Client: The target is a DUF3558 family protein from Dietzia, possibly just one domain of it: MGVGLSGCASAGGEEEPTATTTSSASAEESGNPWDLPIEQRPALFDPCADVPADAVEQAVGAPIRLEELLTKSEPGQLQACGWSSDEVVLDLVATWKSHSDYLADPTGVVDGDGHPVGGRNALRLVDQENEPNTCRYLFFTGRGTVALTVSLATTFKTFRGHHFADACDVLQETATTLVEFLPPGDFR

My starting antibody Fv, VH and VL, is: VH: QVQLVQSGAEVKKPGSSVKVSCKASGGTSFSSDFSWVRQAPGQGLEWMGRIDPTSGDTNYAQKFQGRVTITADKSTSTAYMELSSLRSEDTAVYYCAREEFSDIYGLIGLQYWGQGTLVTVSS VL: DIQMTQSPSSVSASVGDRVTITCRASQGIINFLAWYQQTPGKAPKLLIYAAKYRPSGVPSRFSGSGSGTDFTLTISSLQPEDFATYYCQQYYTYPGTFGPGTKVDIK

Co-folded model of the target and the binder:
């Protein structure tokens, strides 16, 4: 049963490391972190660390403040950061909940998949109620699913001084400014 | 399912202190704050304070600032609320509660509640 | 601190009635408003969060609306188990203040 071949010799003389590189190839080498167990994936995108406050302020067009109640860090499980102006609350949440999990989740109201946003594709979730003030894009990236949410803060739904803004239009505008700070990938 | 179990009822004299415990069990997807809410007999709900059990950060309502101390022990998943210099008007049921954080909807409010702990302050 | 008021303070109603409860914040809280139901002797139960969403297990007869400063809880057809006290709470900023409550009693 043991064919006793000591056949592991590579001829020395060339770049010898190449002969020993067998196959501990993992899904990481394929470039899809979603194929790994959660504990082996890259760290989640951290929006408080990775998105400059100046960029958020530019996206919203007004002075902002960090919202502690919208900010949470649970490494490996959830990273969230939120900001507000007098008109808008904007938050980013990163998790490892997959595209198929969101489609199966009855609490989300999907309004379309593949929405173009600054060269990216997003899943859009909307409010189903009569007077919507919130709209969301989800981006399924190499560092987790990033949900970008805009909520209109005032009774008259003011944005940039104009009343009765559409939350999804505001989301489109703000997301276009912010997508450059999101991790790459589209793992739907 | 998250469950919150609180320590038992207490009878205290004015000027003393009380320390109520709240043990969390069951799994949540995300770490969440412990919050303390009290309710005097026949009265409404009153927010007292919160702690992030991971960072140790706290916030207290101004009414209780200086008299309340909220702590947490991550190793036992237990939070504590201590209220000092007790008065008769501190007679109440003291609830612990935990918020939920949704990846879709963000902060959900106080989803999980303990059974409450009656603290009676009598002269 | 953000002050929360509720109206009415109490209402007498019959099974099958529509009940509307309002909550007002002293300053804008966007949609960071929760509603809780409490029956005597029991802990509060979350009914509505973010002004309008129901947690799993909350019957569809409960609905919430509003943003900014003015919010409404509606019970579309009152059931026997709905006779309770209802509290709003803002959770936009600390302290997360509650409204004074609205008691819904059997007529």
């Amino acid at each position: 049963m043991g064919v006793g071949l000591s056949g592991c010799a590579s001829a020395g003389g060339e770049e010898e490391p190449t002969a020993t590189t067998t196959s501990s190839a993992s899904a990481e080498e394929s470039g899809n972190p979603w194929d790994l167990p959660i504990e082996q994936r890259p760290a989640l995108f951290d929006p408080c660390a990775d998105v400059p406050a100046d960029a958020v302020e530019q996206a919203v067009g007004a002075p902002i403040r960090l919202e502690e109640l919208l900010t949470k860090s649970e490494p490996g499980q959830l990273q969230a950061c939120g900001w507000s102006s007098d008109e808008v609350v904007l938050d980013l949440v990163a998790t490892w909940k997959s595209h198929s999990d969101y489609l199966a989740d009855p609490t989300g109201v999907v309004d379309g998949d593949g929405h173009p946003v600054g060269g990216r594709n997003a899943l859009r979730l909307v409010d189903q109620e009569n007077e919507p003030n919130t709209c969301r894009y989800l981006f399924f990236t190499g560092r987790g699913t990033v949900a970008l949410t805009v909520s209109l803060a005032t009774t008259f739904k003011t944005f940039r001084g104009h009343h009765f803004a559409d939350a999804c239009d505001v989301l489109q505008e703000t997301a276009t400014t912010l997508v450059e700070f999101l991790p790459p990938g589209d793992f739907r | 399912q998250v469950q919150l179990v609180q320590s038992g009822a207490e009878v205290k004299k004015p000027g003393s202190s009380v320390k109520v415990s709240c043990k969390a069990s069951g799994g949540t997807s995300f770490s969440s704050d412990f919050s303390w809410v009290r309710q005097a007999p026949g009265q409404g709900l009153e927010w007292m304070g919160r702690i992030d059990p991971t960072s140790g950060d706290t916030n207290y309502a101004q009414k209780f600032q200086g008299r309340v101390t909220i702590t947490a022990d991550k190793s036992t998943s237990t939070a504590y609320m201590e209220l000092s210099s007790l008065r008769s008007e501190d007679t109440a049921v003291y609830y612990c509660a935990r918020e939920e954080f949704s990846d879709i909807y963000g902060l959900i409010g106080l989803q999980y509640w303990g059974q409450g702990t009656l603290v009676t302050v009598s002269s | 601190d953000i002050q929360m008021t509720q109206s009415p303070s109490s209402v007498s109603a019959s099974v099958g009635d529509r009940v509307t409860i309002t909550c007002r914040a002293s300053q804008g809280i966007i949609n960071f408003l929760a509603w809780y139901q409490q029956t005597p002797g029991k802990a509060p139960k979350l009914l509505i969060y973010a002004a309008k969403y129901r947690p799993s297990g909350v019957p569809s007869r409960f609905s919430g609306s509003g943003s900014g400063t003015d919010f409404t809880l509606t019970i579309s057809s009152l059931q026997p188990e709905d006779f309770a006290t209802y509290y709003c709470q803002q959770y936009y900023t600390y302290p997360g203040t509650f409204g004074p409550g609205t008691k819904v009693d059997i007529k």

Where does it sit?

Consultant: It covers a strand surface including L78, V89, L125 and R136, the helix residue Y102, and loops around E67 to T71, D127 and A153. Target residues have no prefix, while H: and L: mark the heavy and light chains, each numbered sequentially. All the structures and binding effects here come from computation, not measurement.

Client: What do L:Y91N and L:Y92N do together?

Consultant: In CDR-L3, L:Y91 grazes L69 and L:Y92 hydrogen-bonds to R65. Predicted binding is about unchanged, so the parent, our best design so far, stays. Both asparagines only brush the target, suggesting that neither ring is essential.

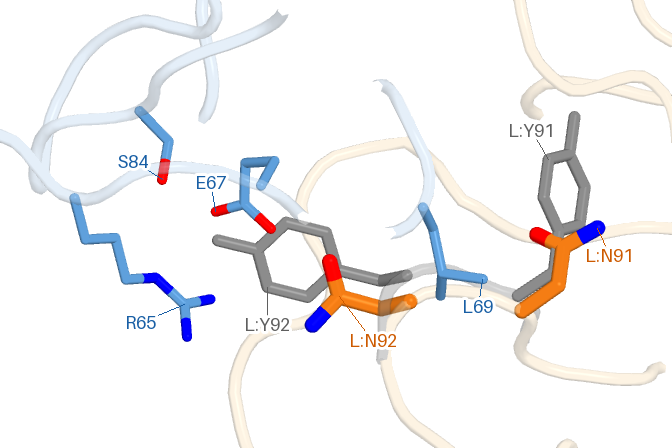
L:Y91N and L:Y92N near R65, E67 and L69, with old side chains gray, new ones orange and target residues blue. Each close-up shows one of several predicted models, with close polar atoms joined by dashes; the text follows the consensus of the predictions, so the two can differ.

Client: What about H:F30D, H:D33R and H:Y105D?

Consultant: H:F30 rests on Q77 and L78, H:D33 has no stable contact, and H:Y105 lies against T107 and R136, hydrogen-bonding to the T107 backbone. The set is predicted to bind about as well, and the parent stands. H:D30 loses contact, but H:R33 hydrogen-bonds to the T71 backbone and H:D105 pairs with R136, so gains may offset losses.

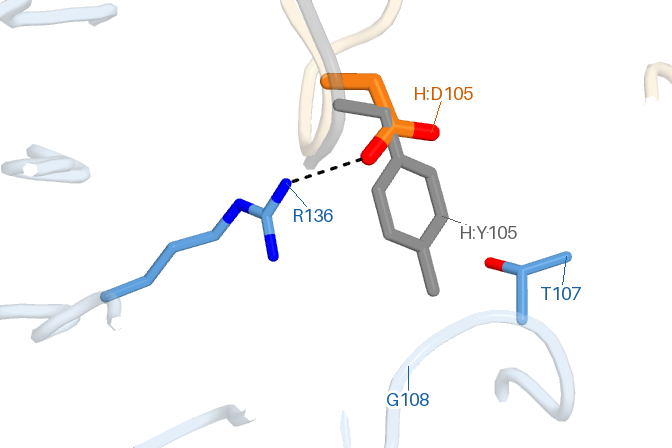
H:Y105D beside T107 and R136.

Client: And H:D103P with H:I104L, in CDR-H3?

Consultant: H:D103 forms a salt bridge with K97 and a hydrogen bond with Y102. H:I104 nestles against Y102, L125 and R136, its backbone hydrogen-bonding to R136. The pair is predicted to destabilize the complex greatly and is dropped. No reliable binding arrangement emerges. Proline removes the charge and constrains the backbone, which could explain it, though the mutations aren't separated here.

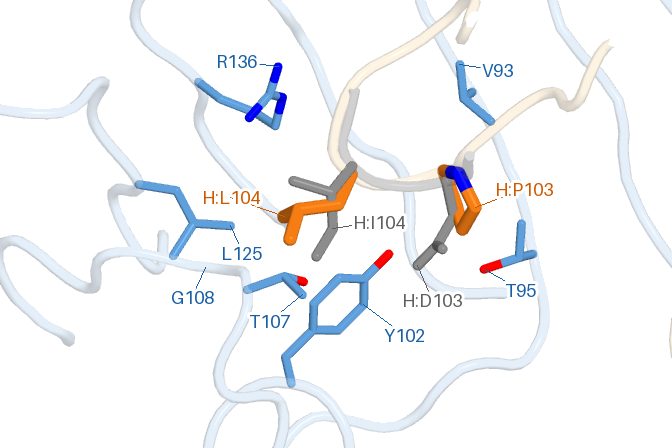
H:D103P and H:I104L near Y102, L125 and R136.

Client: How does H:D57K fare alone?

Consultant: H:D57, in CDR-H2, has no lasting contact. The mutation leaves predicted binding level, and the parent is kept. The lysine and H:R50 both form salt bridges with E68, but such pairs may barely repay the cost of shedding water.

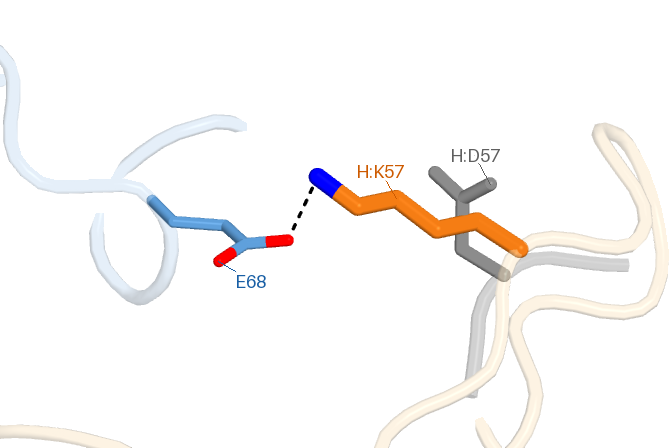
H:D57K beside E68.

Client: Suppose we make L:K52S and L:Y92L.

Consultant: L:K52 lies against D127 and E129, pairing with D127, while L:Y92 has its bond to R65. This version is predicted to bind worse and is set aside. Its placement is uncertain, but since L:Y92 tolerated asparagine, I suspect the loss of lysine beside an acidic loop.

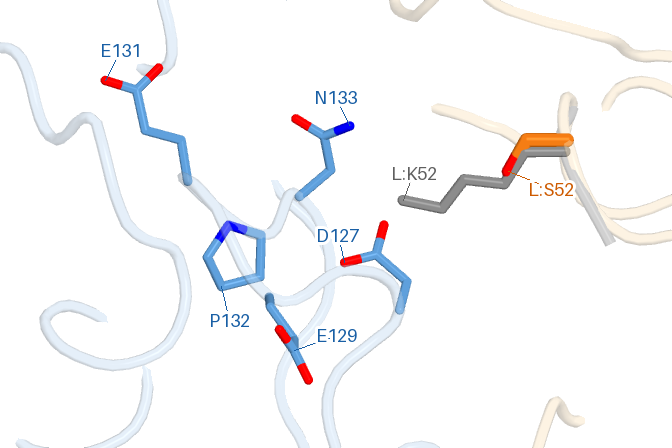
L:K52S near D127 and E129.

Client: What happens with H:N59S, H:I104D and L:Y94M?

Consultant: H:N59 has no regular partner, H:I104 sits among Y102, L125 and R136, and L:Y94 leans on L69. Together they are predicted to destabilize the complex, so the parent remains. There is no trustworthy structure to inspect. Aspartate plausibly suits that largely greasy patch poorly, even with R136 nearby, but the other mutations may contribute.

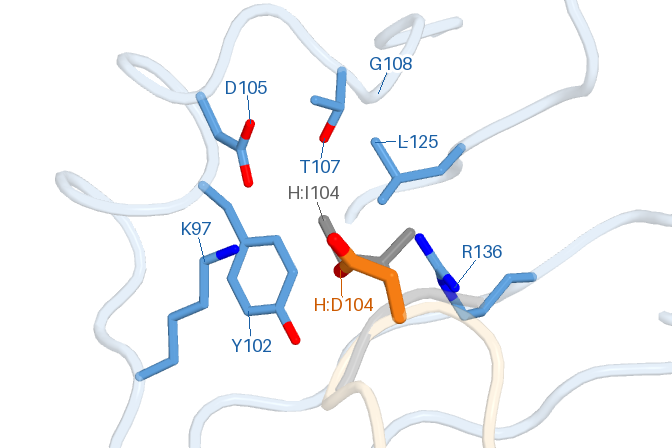
H:I104D near Y102, L125 and R136.

Client: And H:S102D with H:I104L?

Consultant: H:S102 makes no steady contact, and H:I104 occupies that same patch. This design is predicted to bind better and becomes the parent. Leucine keeps isoleucine's partners, H:D102 finds none, and H:D103 loses its K97 bridge, so the contacts don't explain the gain. Leucine's acceptability here does point to proline as the earlier problem.

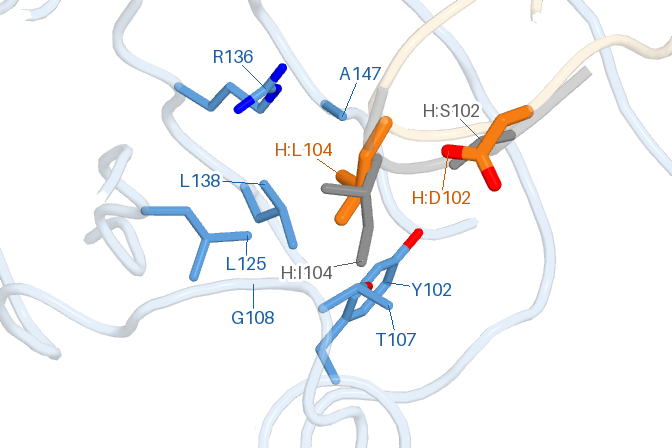
H:S102D and H:I104L, with Y102, L125, R136 and L138.

Client: What does H:S32Y do to that parent?

Consultant: H:S32, in CDR-H1, just skims K72. Predicted stability hardly moves, so the serine stays. Tyrosine lies against K72 and E74 and hydrogen-bonds to E74, but extra contact with these flexible, charged side chains seems worth little.

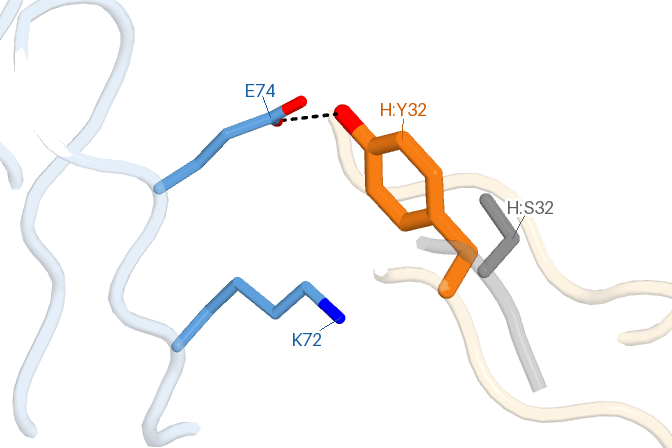
H:S32Y beside K72 and E74.

Client: How about H:F101L and H:L104S?

Consultant: H:F101 presses against L70, K72, L78 and A80, and H:L104 against Y102, L125 and R136. The result is predicted to bind far worse and is discarded. It has no dependable docked position. Shrinking both side chains probably strips away hydrophobic burial, though I can't apportion the loss.

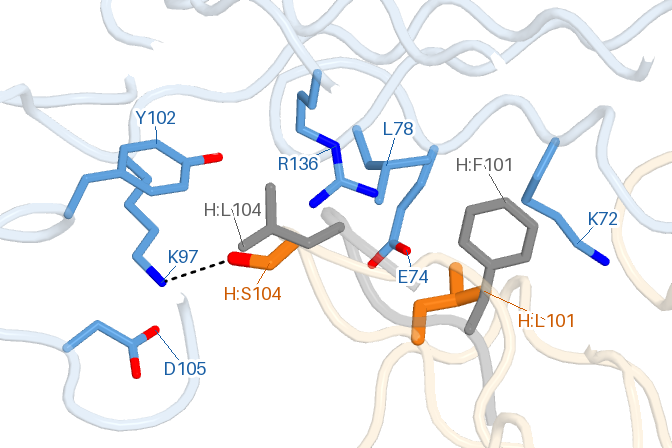
H:F101L and H:L104S, with K72, L78, Y102 and R136.

Client: And H:F101Q with L:N31L?

Consultant: H:F101 has those same partners, while L:N31 has no consistent contact. These mutations are predicted to destabilize the complex severely, leaving the parent in place. Again the arrangement is unresolved. Both variants lacking the phenylalanine fare badly, suggesting that its large nonpolar ring matters, although neither isolates it.

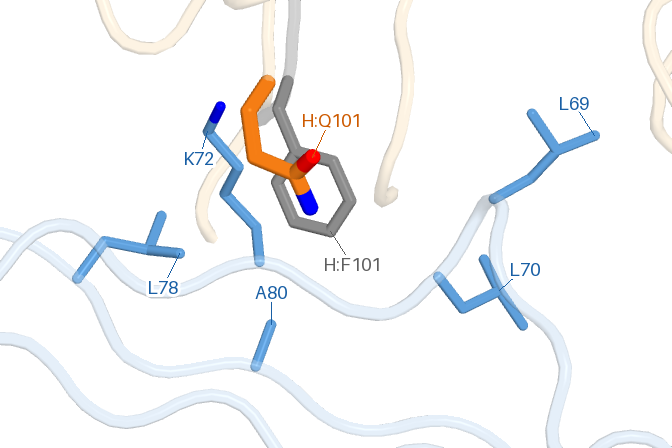
H:F101Q near L70, K72, L78 and A80.

Client: What about H:S31T?

Consultant: H:S31 hydrogen-bonds to E74 in this parent. Threonine is predicted to bind much the same and isn't adopted. It keeps that bond, adds packing on E74 and bonds to K72 through its backbone, while H:D33 pairs with K72. Either small hydroxyl residue apparently serves.

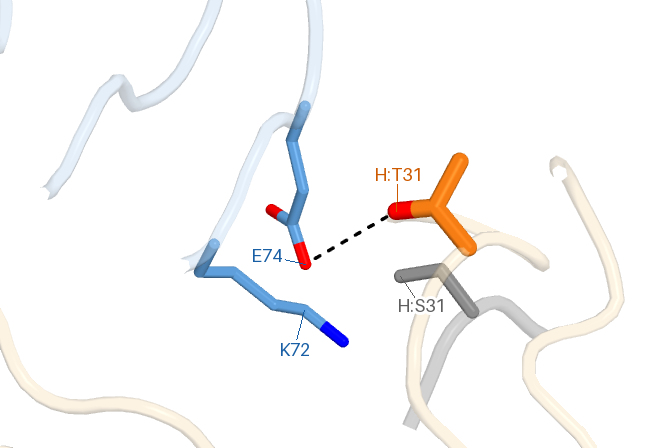
H:S31T beside K72 and E74.

Client: Suppose we combine H:D57K, H:L107N and L:Y92L.

Consultant: H:D57 has no stable partner, H:L107 rests on L69, and L:Y92 now only brushes R65, E67 and L69. The combination is predicted to bind far better, making it the new parent. H:K57 pairs with E68, H:N107 hydrogen-bonds to the L69 backbone, and L:L92 lies against E67. H:D33 and H:D52 also gain salt bridges to K72, while H:Y105 lets go of T107. A closer fit along the E67 to K72 stretch may be responsible. H:D57K alone was neutral on the earlier parent, and no single mutation can take the credit.

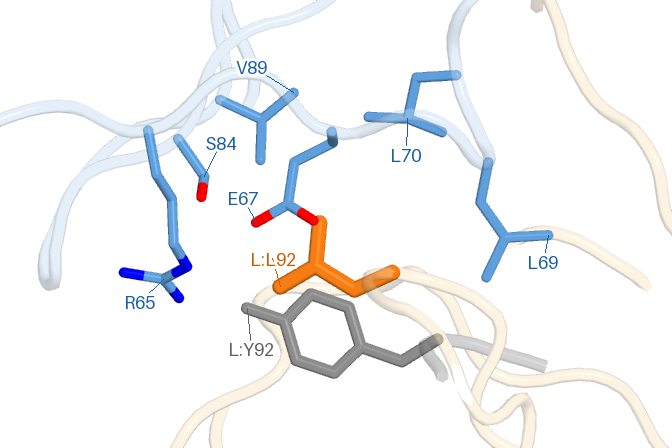
L:Y92L near R65, E67, L69 and V89.

Client: What follows from H:S29N, H:D33E and L:T93M?

Consultant: H:S29 grazes E74 and Q77, H:D33 pairs with K72, and L:T93 hydrogen-bonds to E67. This step is predicted to destabilize the complex and isn't carried forward. H:N29 gains a bond to E74, but H:E33 and L:M93 make only glancing contact. The H:D52 bridge and H:N107 bond also vanish, so a disrupted polar network is a likely cause.

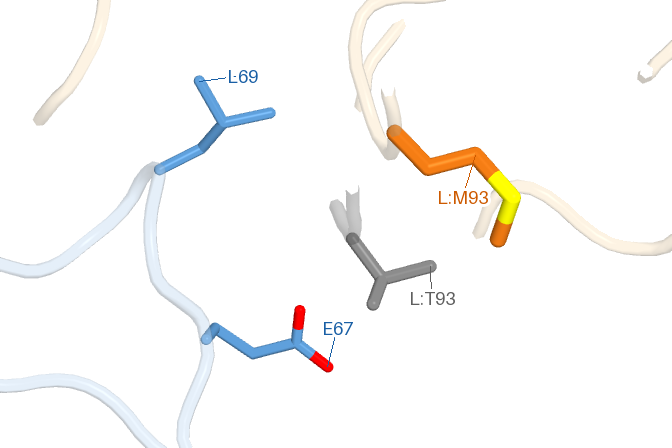
L:T93M near E67 and L69.

Client: And L:I30A by itself?

Consultant: L:I30, in CDR-L1, sits against E87, V88, V89, S151 and L152. Alanine is predicted to stabilize the complex, and this becomes the parent. It packs only on S151, but the backbones of L:I29 and L:A30 now both hydrogen-bond with the A153 backbone. The smaller side chain probably lets the main chains approach.

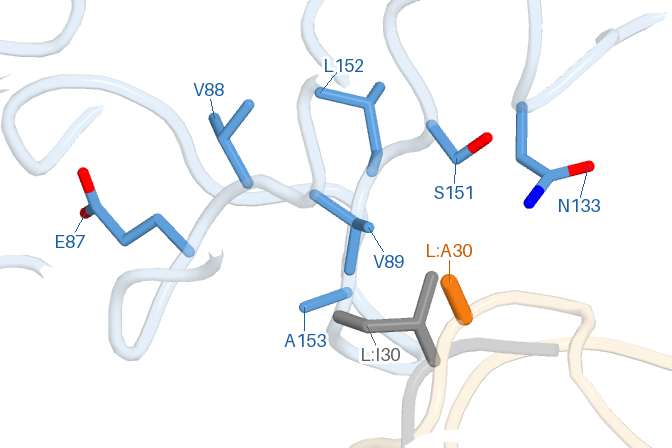
L:I30A near V89, S151, L152 and A153.

Client: How do L:N31S, L:L92V and L:Y94P fare?

Consultant: L:N31 skims N133, T134 and S151, L:L92 contacts E67 and V89, and L:Y94 covers E68 and L69. No real change in binding is predicted, so the parent holds. L:S31 hydrogen-bonds to N133, L:V92 keeps V89, and L:P94 keeps L69. Retaining the nonpolar contacts may be enough.

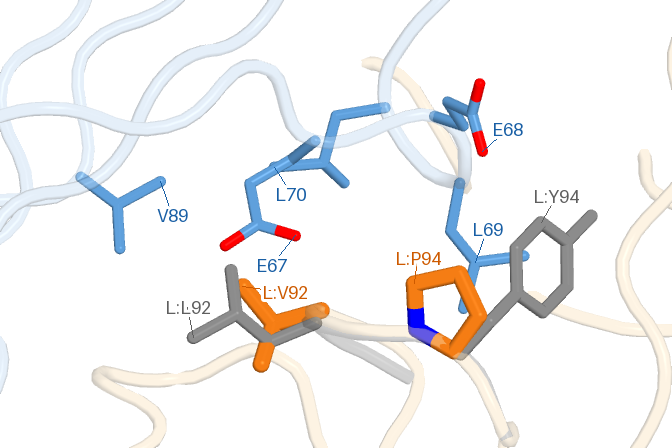
L:L92V and L:Y94P near E67, E68, L69 and V89.

Client: What about H:L104F, L:A30I and L:Y94V?

Consultant: H:L104 touches Y102, L125, R136 and L138, L:A30 has its backbone bond to A153, and L:Y94 covers E68 and L69. The trio is predicted to bind worse and is rejected. H:F104 trades Y102 and L138 for T107 and G108, H:D103 loses Y102, L:I30 gives up the A153 bond, and L:V94 keeps only L69. Undoing the favorable alanine probably contributes, and phenylalanine may be too bulky.

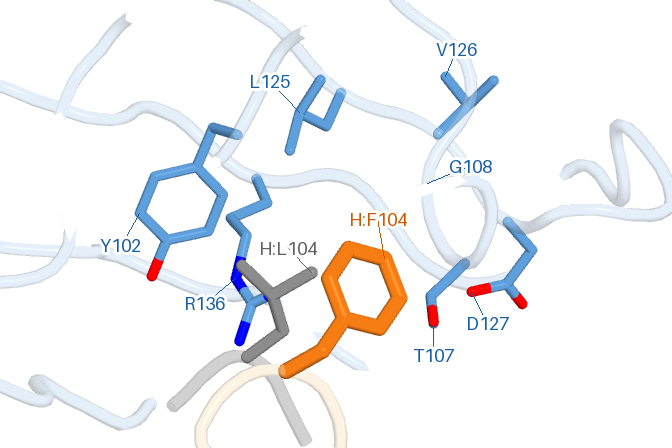
H:L104F near Y102, T107, L125 and R136.

Client: Which design comes out best overall?

Consultant: The one carrying H:D57K, H:S102D, H:I104L, H:L107N, L:I30A and L:Y92L. It is predicted to bind far better than the start, with a confidently modelled interface. Its sequence is: VH: QVQLVQSGAEVKKPGSSVKVSCKASGGTSFSSDFSWVRQAPGQGLEWMGRIDPTSGKTNYAQKFQGRVTITADKSTSTAYMELSSLRSEDTAVYYCAREEFDDLYGNIGLQYWGQGTLVTVSS VL: DIQMTQSPSSVSASVGDRVTITCRASQGIANFLAWYQQTPGKAPKLLIYAAKYRPSGVPSRFSGSGSGTDFTLTISSLQPEDFATYYCQQYLTYPGTFGPGTKVDIK

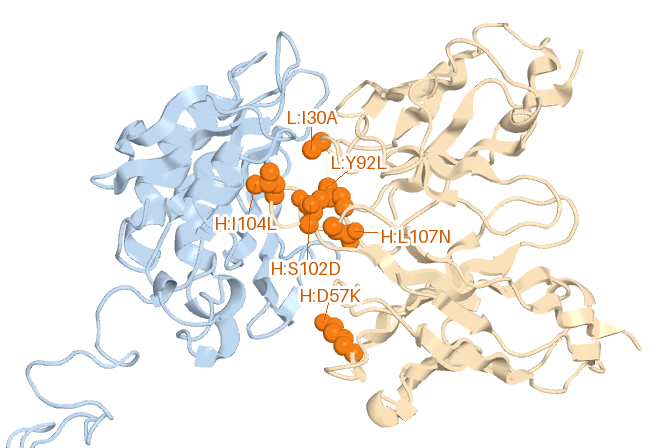
The final complex, with the target pale blue, the binder pale orange and side chains that differ from the start as orange spheres.

Client: So what does this target want from a binder?

Consultant: The predictions favor two hydrophobic anchors: an aromatic ring at H:101 against L70, L78 and A80, and a medium aliphatic side chain at H:104 against Y102, L125 and L138. Between them, H:D103 engages Y102 and, in the final model, K97. A small residue at L:30, allowing backbone pairing with A153, has the clearest individual support.

Around these, they favor positive charge at L:52 facing D127 and E129, and the combination of H:K57, H:N107 and L:L92 along E67 to L69, supported by L:T93 at E67 and H:D33 near K72. Extra contacts from H:31 or H:32 offer little. Judging mostly from combined mutations, they argue against proline at H:103, replacing the ring at H:101, polar or oversized residues at H:104, and bulk at L:30.